# Tuning an antibody against a fish phospholipase A2

The target was a phospholipase A2 from teleost fish, a type of enzyme that hydrolyzes phospholipids. The binder was an antibody Fv with a heavy chain (HC) and a light chain (LC).

Target sequence: MNTCVTVFFLAVGLSVVHSLDYRALHQFRAMILCMKPDSWPALDYADYGCYCGLGGSGNPVDELDRCCQVHDQCYSDAMQHPECWPILDNPYTEIYDYTCDEANKKLTCTSSNDECEMFICECDRKAAECFGISTWHPEHEHLPSDRCQ

Starting Fv: VH: DVQLQESGPSLVKPSQTLSLTCSVTGDSITQKYWSWIRKFPGNRLEYMGYVGPSERTNYNPSLKSRISITRDTSKNQYYLDLNSVTTEDTATYYCANFSLKYWGQGTLVTVSA VL: DIVLTQSPATLSVTPGNSVSLSCRASQSVYQFLHWYQQKSHESPRLLIKYISQRESGIPSRFRGRGRGTRFRLSINSVETEDFGMYFCQQSHTPLSTFGGGTKLEIK

Predicted structure:
Amino acid sequence: MNTCVTVFFLAVGLSVVHSLDYRALHQFRAMILCMKPDSWPALDYADYGCYCGLGGSGNPVDELDRCCQVHDQCYSDAMQHPECWPILDNPYTEIYDYTCDEANKKLTCTSSNDECEMFICECDRKAAECFGISTWHPEHEHLPSDRCQ
Amino acid sequence: DVQLQESGPSLVKPSQTLSLTCSVTGDSITQKYWSWIRKFPGNRLEYMGYVGPSERTNYNPSLKSRISITRDTSKNQYYLDLNSVTTEDTATYYCANFSLKYWGQGTLVTVSA
Amino acid sequence: DIVLTQSPATLSVTPGNSVSLSCRASQSVYQFLHWYQQKSHESPRLLIKYISQRESGIPSRFRGRGRGTRFRLSINSVETEDFGMYFCQQSHTPLSTFGGGTKLEIK
Repeated sequence: MNTCVTVFFLAVGLSVVHSLDYRALHQFRAMILCMKPDSWPALDYADYGCYCGLGGSGNPVDELDRCCQVHDQCYSDAMQHPECWPILDNPYTEIYDYTCDEANKKLTCTSSNDECEMFICECDRKAAECFGISTWHPEHEHLPSDRCQ
Repeated sequence: DVQLQESGPSLVKPSQTLSLTCSVTGDSITQKYWSWIRKFPGNRLEYMGYVGPSERTNYNPSLKSRISITRDTSKNQYYLDLNSVTTEDTATYYCANFSLKYWGQGTLVTVSA
Repeated sequence: DIVLTQSPATLSVTPGNSVSLSCRASQSVYQFLHWYQQKSHESPRLLIKYISQRESGIPSRFRGRGRGTRFRLSINSVETEDFGMYFCQQSHTPLSTFGGGTKLEIK
């Protein structure tokens, strides 16, 4: 996992668990809350399966874990474009623009986003909507790392 | 629609334990976080704490040594226990979902000798 | 602990006039600021979530705005059913906190 994706996941976990004040990470948290308003994303997704939270290896153990694997890859793909690095490395700014239709469980990345912002917004939107339709399994929280080979 | 209903005694003596039940209908409590809030005379609201998946809890520090929030997923209920109450614990107690959109009707608990 | 300070404590208004209620946070709560109405002998009712998103069924005369540490709830053309208590609430931290409330009463 490259430095930007690792910092993002650590910051999301650290922000929610340790109350870090990163605007972009709070956008992804708010997207998840649009889909699952009674969840606590930093606790629920900080150490789940093989891909949700820190690190990522092996086969996903369930559908939710696969959502996280895809999200990790989506951020890794964004890092292939150095022009997007300033957006990904800026923890104190709003990264993108989106809307939440909570009644219909629909997130929309708006046309006001530039190409990099749209790419990152779409990574987060797809993951949040994927989380919204995936079952959270207690036995996959804090999964031993030897299960991720 | 989610509905929550508090039940329990309306009068508790000082030094006793206040025990309340929240019954939830219209949704399963198993994979979500659930809250207790109270409103004092004078209209001050206090978030007391929550219980969530894997029995995770977090409690207002002002109550931490006296409060316990538990759940029974087979009954779709969760519970508040507040130990060693004083007259300062007289309040209306509400259960609510974590986003604080759905609230019970509230139950007034008076602590007096 | 994040302290939410609401002002004024009491606001007297003639129905038909507009009002604005203030909520100030002791540190940034980002978008995680919400507004509630509570009438006598009722449970709190969610009005506005995430600064400005009206909850389903809330009239358009209720509008929220703000950023970071400073937030306002506006009620355009106050109606008689709007009188009661108004609270702000933050959900940025694991344990929520509430403001001290503003009582909206008939002038």

The site centered on the target loop from K36 to W40, flanked by helical residues such as H26, R29, L43 and D44, with E102, W136 and E141 also contributing. Antibody residues carry an HC or LC prefix, target residues carry none, and numbering runs sequentially along each chain.

Every structure and outcome here was computed, and none was measured. Each variant was built on the template, the best design so far, which was initially the starting Fv.

## 1. HC F98W and LC H92F

Pairing HC F98W with LC H92F was predicted to be very harmful. In the template, HC F98 in CDR-H3 lay against D38, S39 and W40, while the backbone of LC H92 in CDR-L3 hydrogen-bonded to R29. The variant could not be placed reliably on the target. The larger indole may have crowded the loop, but either mutation could have been responsible.

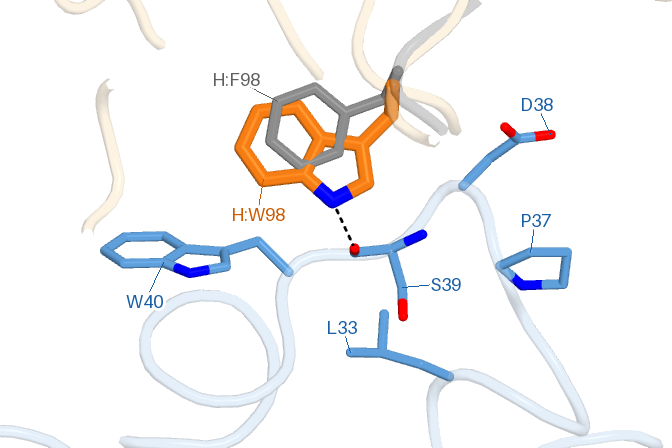
HC F98W beside target D38, S39 and W40, with the old side chain gray, the new one orange and target residues blue. The close-ups each come from a single predicted structure, whose polar contacts are dashed; the text follows the consensus of the predictions, so the two can differ.

## 2. HC N97Y and LC K49I

The calculation strongly disfavored HC N97Y with LC K49I. HC N97 in CDR-H3 had hydrogen-bonded to D38, and the framework residue LC K49 had formed a salt bridge with E102. No dependable complex emerged, plausibly because both carboxylates lost well-matched polar partners.

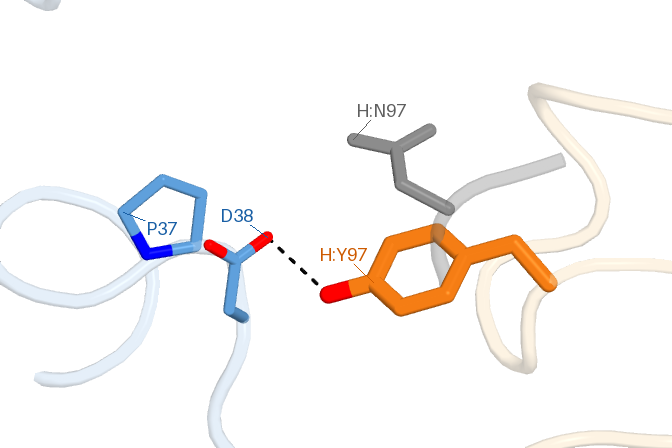
HC N97Y near target P37 and D38.

## 3. HC P53Y and LC Q31M

With HC P53Y and LC Q31M, the modelled interaction got stronger. In CDR-H2, HC Y53 kept the proline's contact with W136 and also reached D44, adding packing and a hydrogen bond. In CDR-L1, LC M31 traded a hydrogen bond to the H26 backbone for packing against H26 and Q27. Fuller surface coverage by either side chain could explain the gain. Both mutations entered the template.

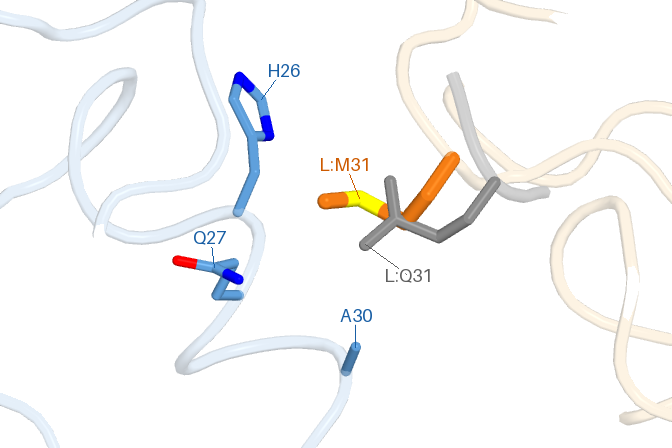
LC Q31M alongside target H26, Q27 and A30.

## 4. HC F98R

On its own, HC F98R was expected to hurt binding. Arginine still rested on D38 and W40, but the S39 contact and the backbone hydrogen bond to D38 disappeared. LC S91 also lost its backbone bond to R29, although LC H92 gained a bond there. A positive charge without a nearby partner may have been hard to accommodate.

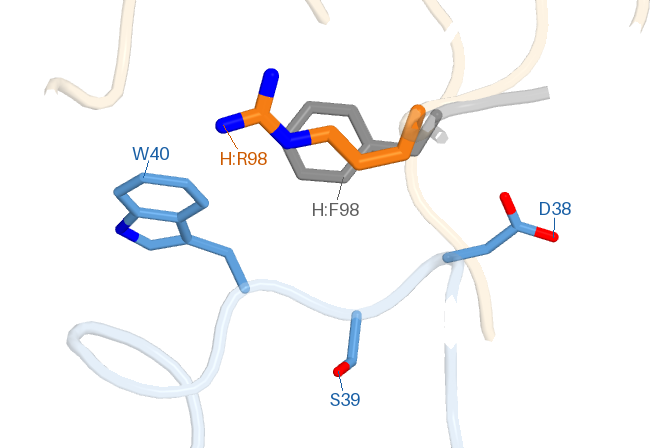
HC F98R with target D38, S39 and W40.

## 5. HC S54Y and HC S99G

Combining HC S54Y and HC S99G made the modelled interaction much weaker. HC S54 in CDR-H2 had only grazed W136, P138 and E141, whereas HC S99 in CDR-H3 had hydrogen-bonded to D38 through both backbone and side chain. The variant's placement was uncertain, leaving the lost hydroxyl and the added bulk as possible causes.

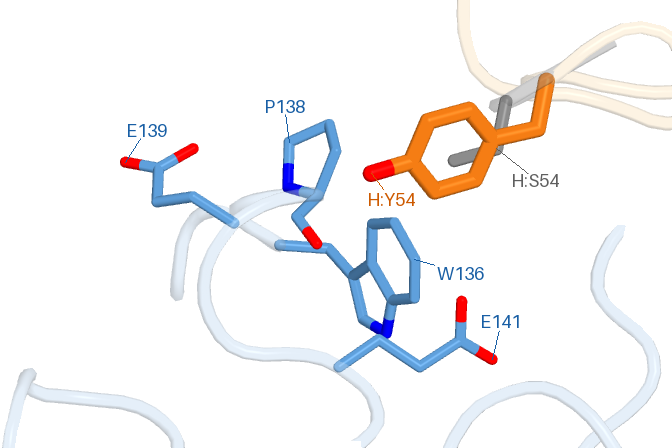
HC S54Y near target W136, P138 and E141.

## 6. LC S91L and LC T93V

Together, LC S91L and LC T93V were predicted to be harmless, though no improvement. LC L91 preserved the hydrogen bond to R29, which used the backbone and so did not require serine. LC V93, like the threonine, merely brushed W40. Neither CDR-L3 mutation was kept.

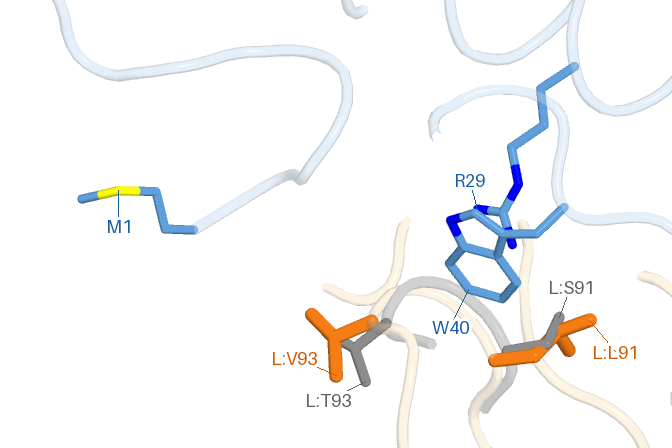
LC S91L and LC T93V with target R29 and W40.

## 7. HC Q31N and LC M31Q

HC Q31N with the reversion LC M31Q was disfavored by the calculation. The shorter HC N31 in CDR-H1 lost a marginal contact with W136. LC Q31 regained its bond to the H26 backbone but gave up packing on Q27. Restoring a hydrogen bond was therefore not enough to offset the other changes.

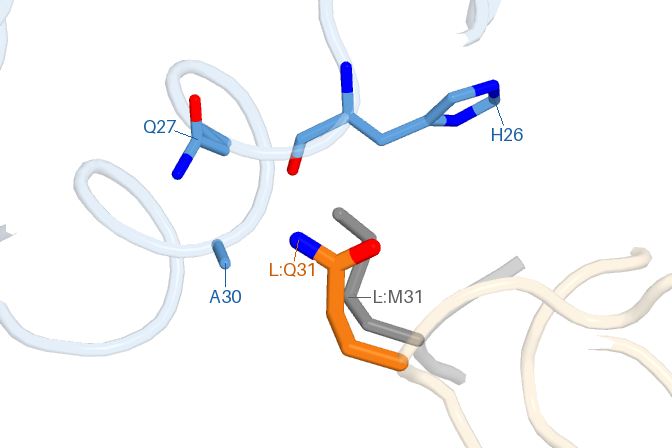
LC M31Q beside target H26, Q27 and A30.

## 8. HC R56H and LC M31L

HC R56H and LC M31L left the modelled interaction about level. In CDR-H2, HC R56 had leaned on L43 and formed a salt bridge with E141, while histidine offered just a hydrogen bond to E141. LC L31 only skimmed H26 and A30. These sparser contacts did not explain the even result, and the template stayed unchanged.

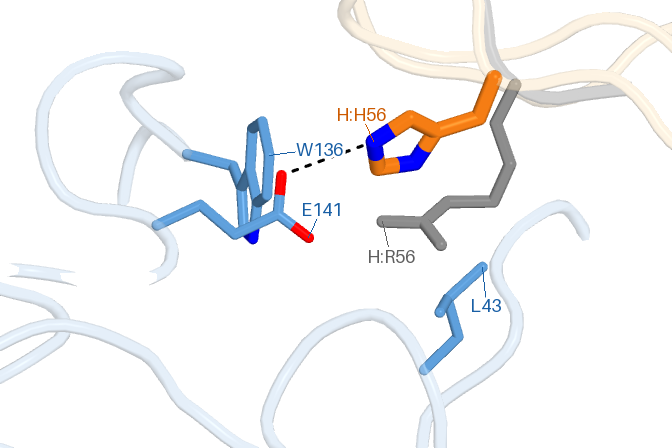
HC R56H among target L43, W136 and E141.

## 9. HC F98S and HC S99N

The neighboring mutations HC F98S and HC S99N were expected to hurt badly. They removed the ring that had covered D38 to W40 and the hydroxyl that had bonded to D38. No trustworthy arrangement was found, suggesting that CDR-H3 no longer complemented the loop.

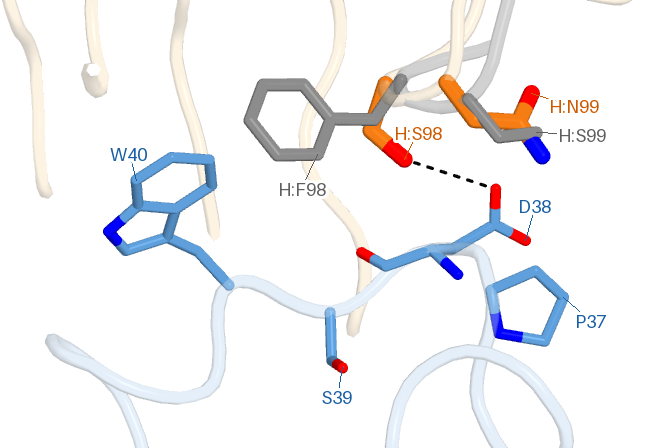
HC F98S and HC S99N along target P37 to W40.

## 10. HC F98R and LC S91D

HC F98R accompanied by LC S91D was predicted to be helpful. HC R98 retained the phenylalanine's packing and backbone bond to D38, and added hydrogen bonds to the backbones of P37 and S39. LC D91 lost the serine's bond to R29 and scarcely met W40, while LC H92 gained a bond to R29.

Since the arginine alone had been disfavored on the same template, the aspartate made the difference. It may have balanced the arginine's charge and helped orient it, showing how a residue can matter with little target contact. Both mutations were carried forward.

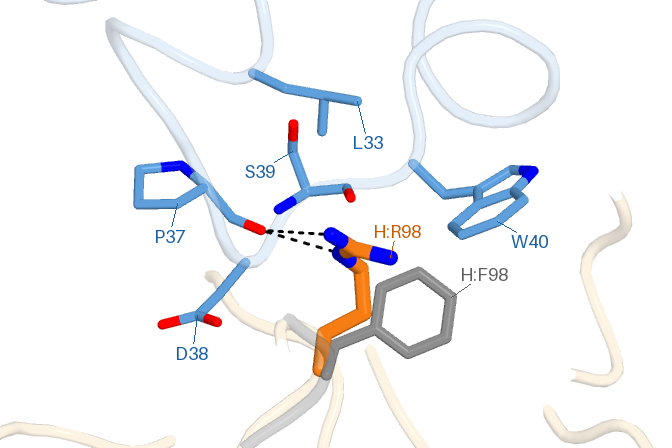
HC F98R facing target L33 and P37 to W40.

## 11. HC K32R and LC Y50F

The modelled interaction got far weaker with HC K32R and LC Y50F. In CDR-H1, HC R32 still touched D38 but lacked the lysine's salt bridge. In CDR-L2, LC F50 settled against A30 and L33, where tyrosine had made only faint contact with L33. The bulkier charged group or the missing hydroxyl may have outweighed that packing, conservative as both mutations looked.

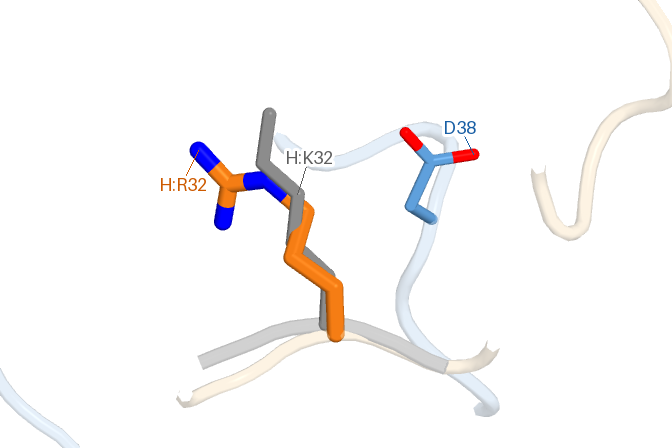
HC K32R next to target D38.

## 12. HC S99N

HC S99N alone was predicted to be harmful. Asparagine lost the serine's hydrogen bonds to D38 and most of its contact with P37. The effect spread, as HC Y33 and HC R98 also lost their backbone bonds to D38. The larger side chain probably kept the target loop from seating closely.

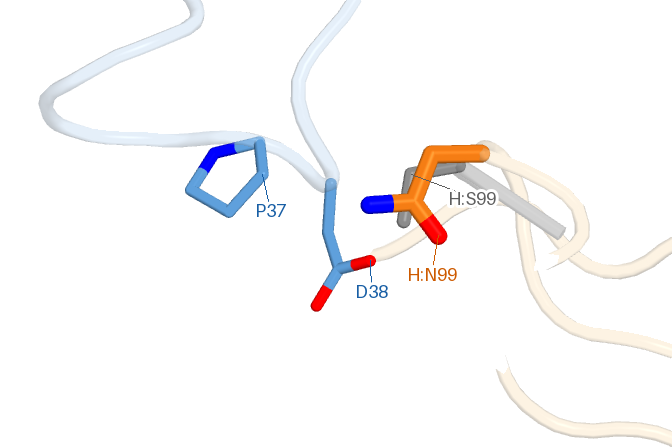
HC S99N beside target P37 and D38.

## 13. HC S99N and LC P94E

When HC S99N came with LC P94E, the calculation showed no clear preference. The bonds around D38 were lost again, but LC E94 in CDR-L3 reached L43 while keeping the proline's contact with W40. Compared with variant 12, the glutamate appeared to offset the asparagine's cost. The template was retained.

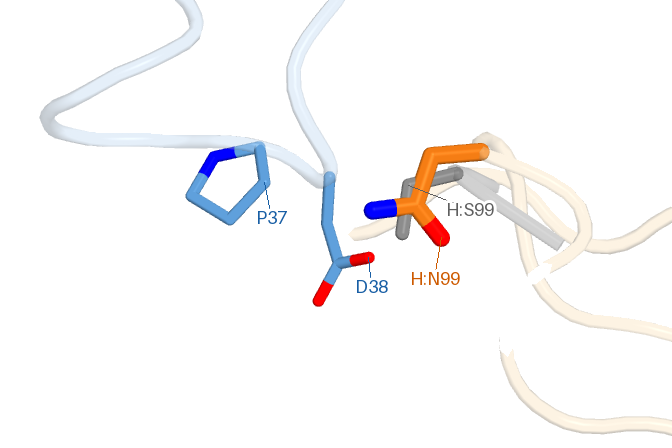
HC S99N with target P37 and D38.

## 14. HC S99G and LC Y30R

HC S99G plus LC Y30R was heavily disfavored by the calculation. Glycine kept the backbone bond to D38 but lost the side-chain bond and the P37 packing. LC R30 in CDR-L1 lay against H26, as tyrosine had. The contacts pointed toward the missing serine, though the arginine could also have contributed.

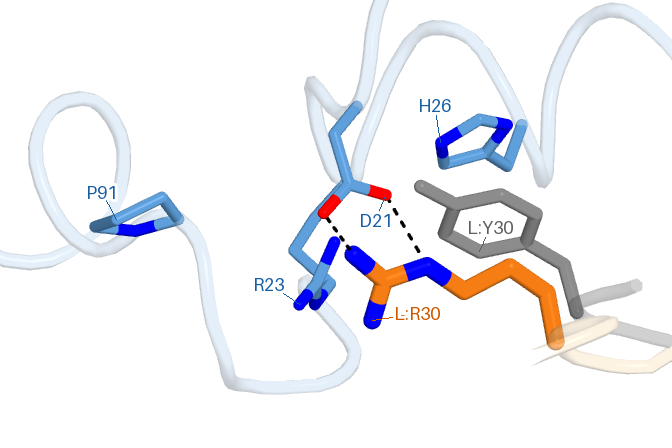
LC Y30R near target D21, R23 and H26.

## 15. HC Y50K and LC P94S

The pair HC Y50K and LC P94S was predicted to be neutral. HC K50 in CDR-H2 exchanged a glancing contact with L43 for packing on W40, and LC S94 stayed against W40. HC N58 gained contact with that tryptophan while HC R98 lost it, and HC Q31 bonded to the W136 backbone. The changes seemed to cancel, and neither mutation was adopted.

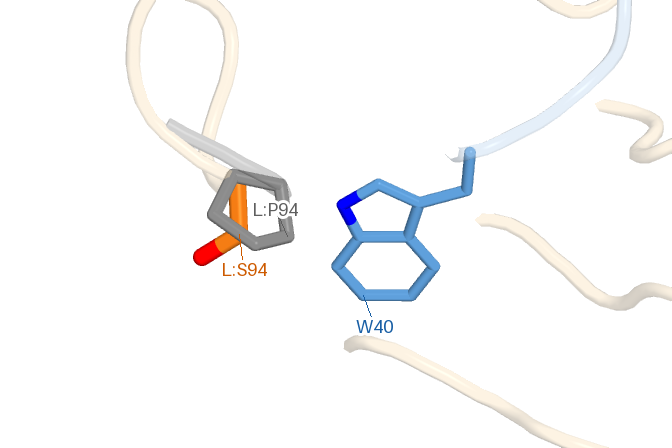
LC P94S beside target W40.

## 16. HC K32R and HC S99N

HC K32R with HC S99N was expected to hurt severely. HC R32 preserved the salt bridge to D38 this time, but HC N99 hardly engaged the loop, and HC Y33 lost its D38 backbone bond and S39 contact. The drop exceeded that for HC S99N alone, suggesting that arginine carried a cost beyond any broken salt bridge.

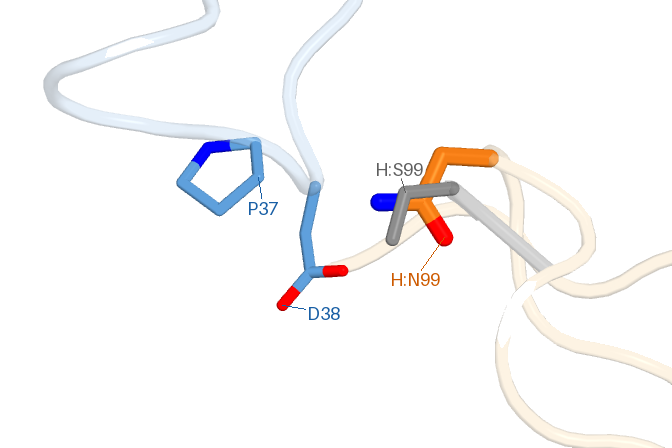
HC S99N near target P37 and D38.

## 17. LC P94E

LC P94E by itself made the modelled interaction stronger. Glutamate lay against both W40 and L43, whereas proline had reached only W40. LC D91 gained a backbone bond to R29 as LC H92 lost its side-chain bond there. The glutamate formed no salt bridge with the target, so its longer reach was a plausible explanation, consistent with variants 13 and 15. The mutation was kept.

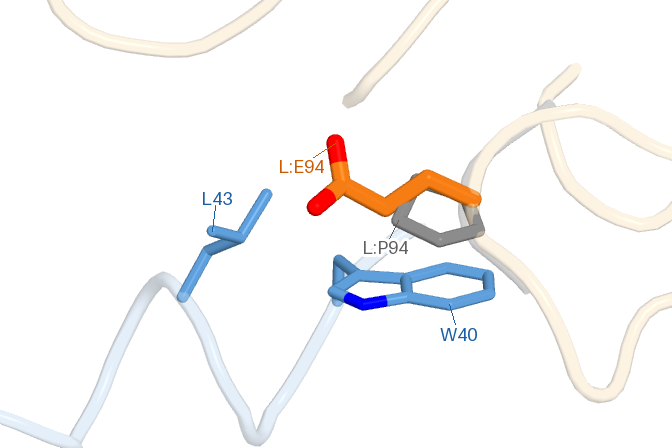
LC P94E with target W40 and L43.

## The final design

Variant 17 was the best overall, and the calculation favored it far above the starting Fv. It carried HC P53Y, HC F98R, LC Q31M, LC S91D and LC P94E, and its interface was predicted with confidence.

Final Fv: VH: DVQLQESGPSLVKPSQTLSLTCSVTGDSITQKYWSWIRKFPGNRLEYMGYVGYSERTNYNPSLKSRISITRDTSKNQYYLDLNSVTTEDTATYYCANRSLKYWGQGTLVTVSA VL: DIVLTQSPATLSVTPGNSVSLSCRASQSVYMFLHWYQQKSHESPRLLIKYISQRESGIPSRFRGRGRGTRFRLSINSVETEDFGMYFCQQDHTELSTFGGGTKLEIK

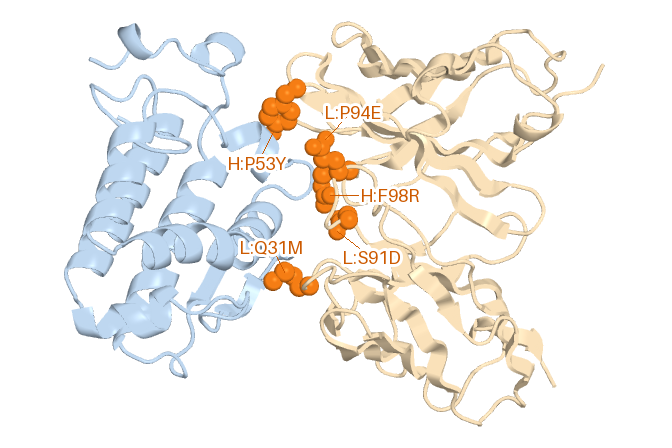
The final complex, with the target pale blue, the antibody pale orange and side chains that differ from the start as orange spheres.

## What this target wanted from a binder

Above all, the predictions favored a close polar fit around D38: a salt bridge from HC K32, hydrogen bonds from HC N97 and the small HC S99, and backbone bonds from HC Y33 and HC R98. At HC 98, arginine was preferred to phenylalanine only when LC D91 accompanied it.

Around that core, the predictions favored side chains long enough to cover neighboring surfaces. These were LC E94 on W40 and L43 and, introduced together, aromatic HC Y53 on D44 and W136 and flexible LC M31 on H26 and Q27. Aromatic LC Y30 and LC F32 covered H26, while positive HC R56 and LC K49 met the acidic D44, E141 and E102. HC 50, HC 56 and LC 93 tolerated change in the pairs tried.

The predictions argued against replacing HC S99, putting arginine at HC 32, or introducing HC R98 alone. Paired mutations that placed tryptophan or serine at HC 98, or removed HC N97 and LC K49 together, were also strongly disfavored.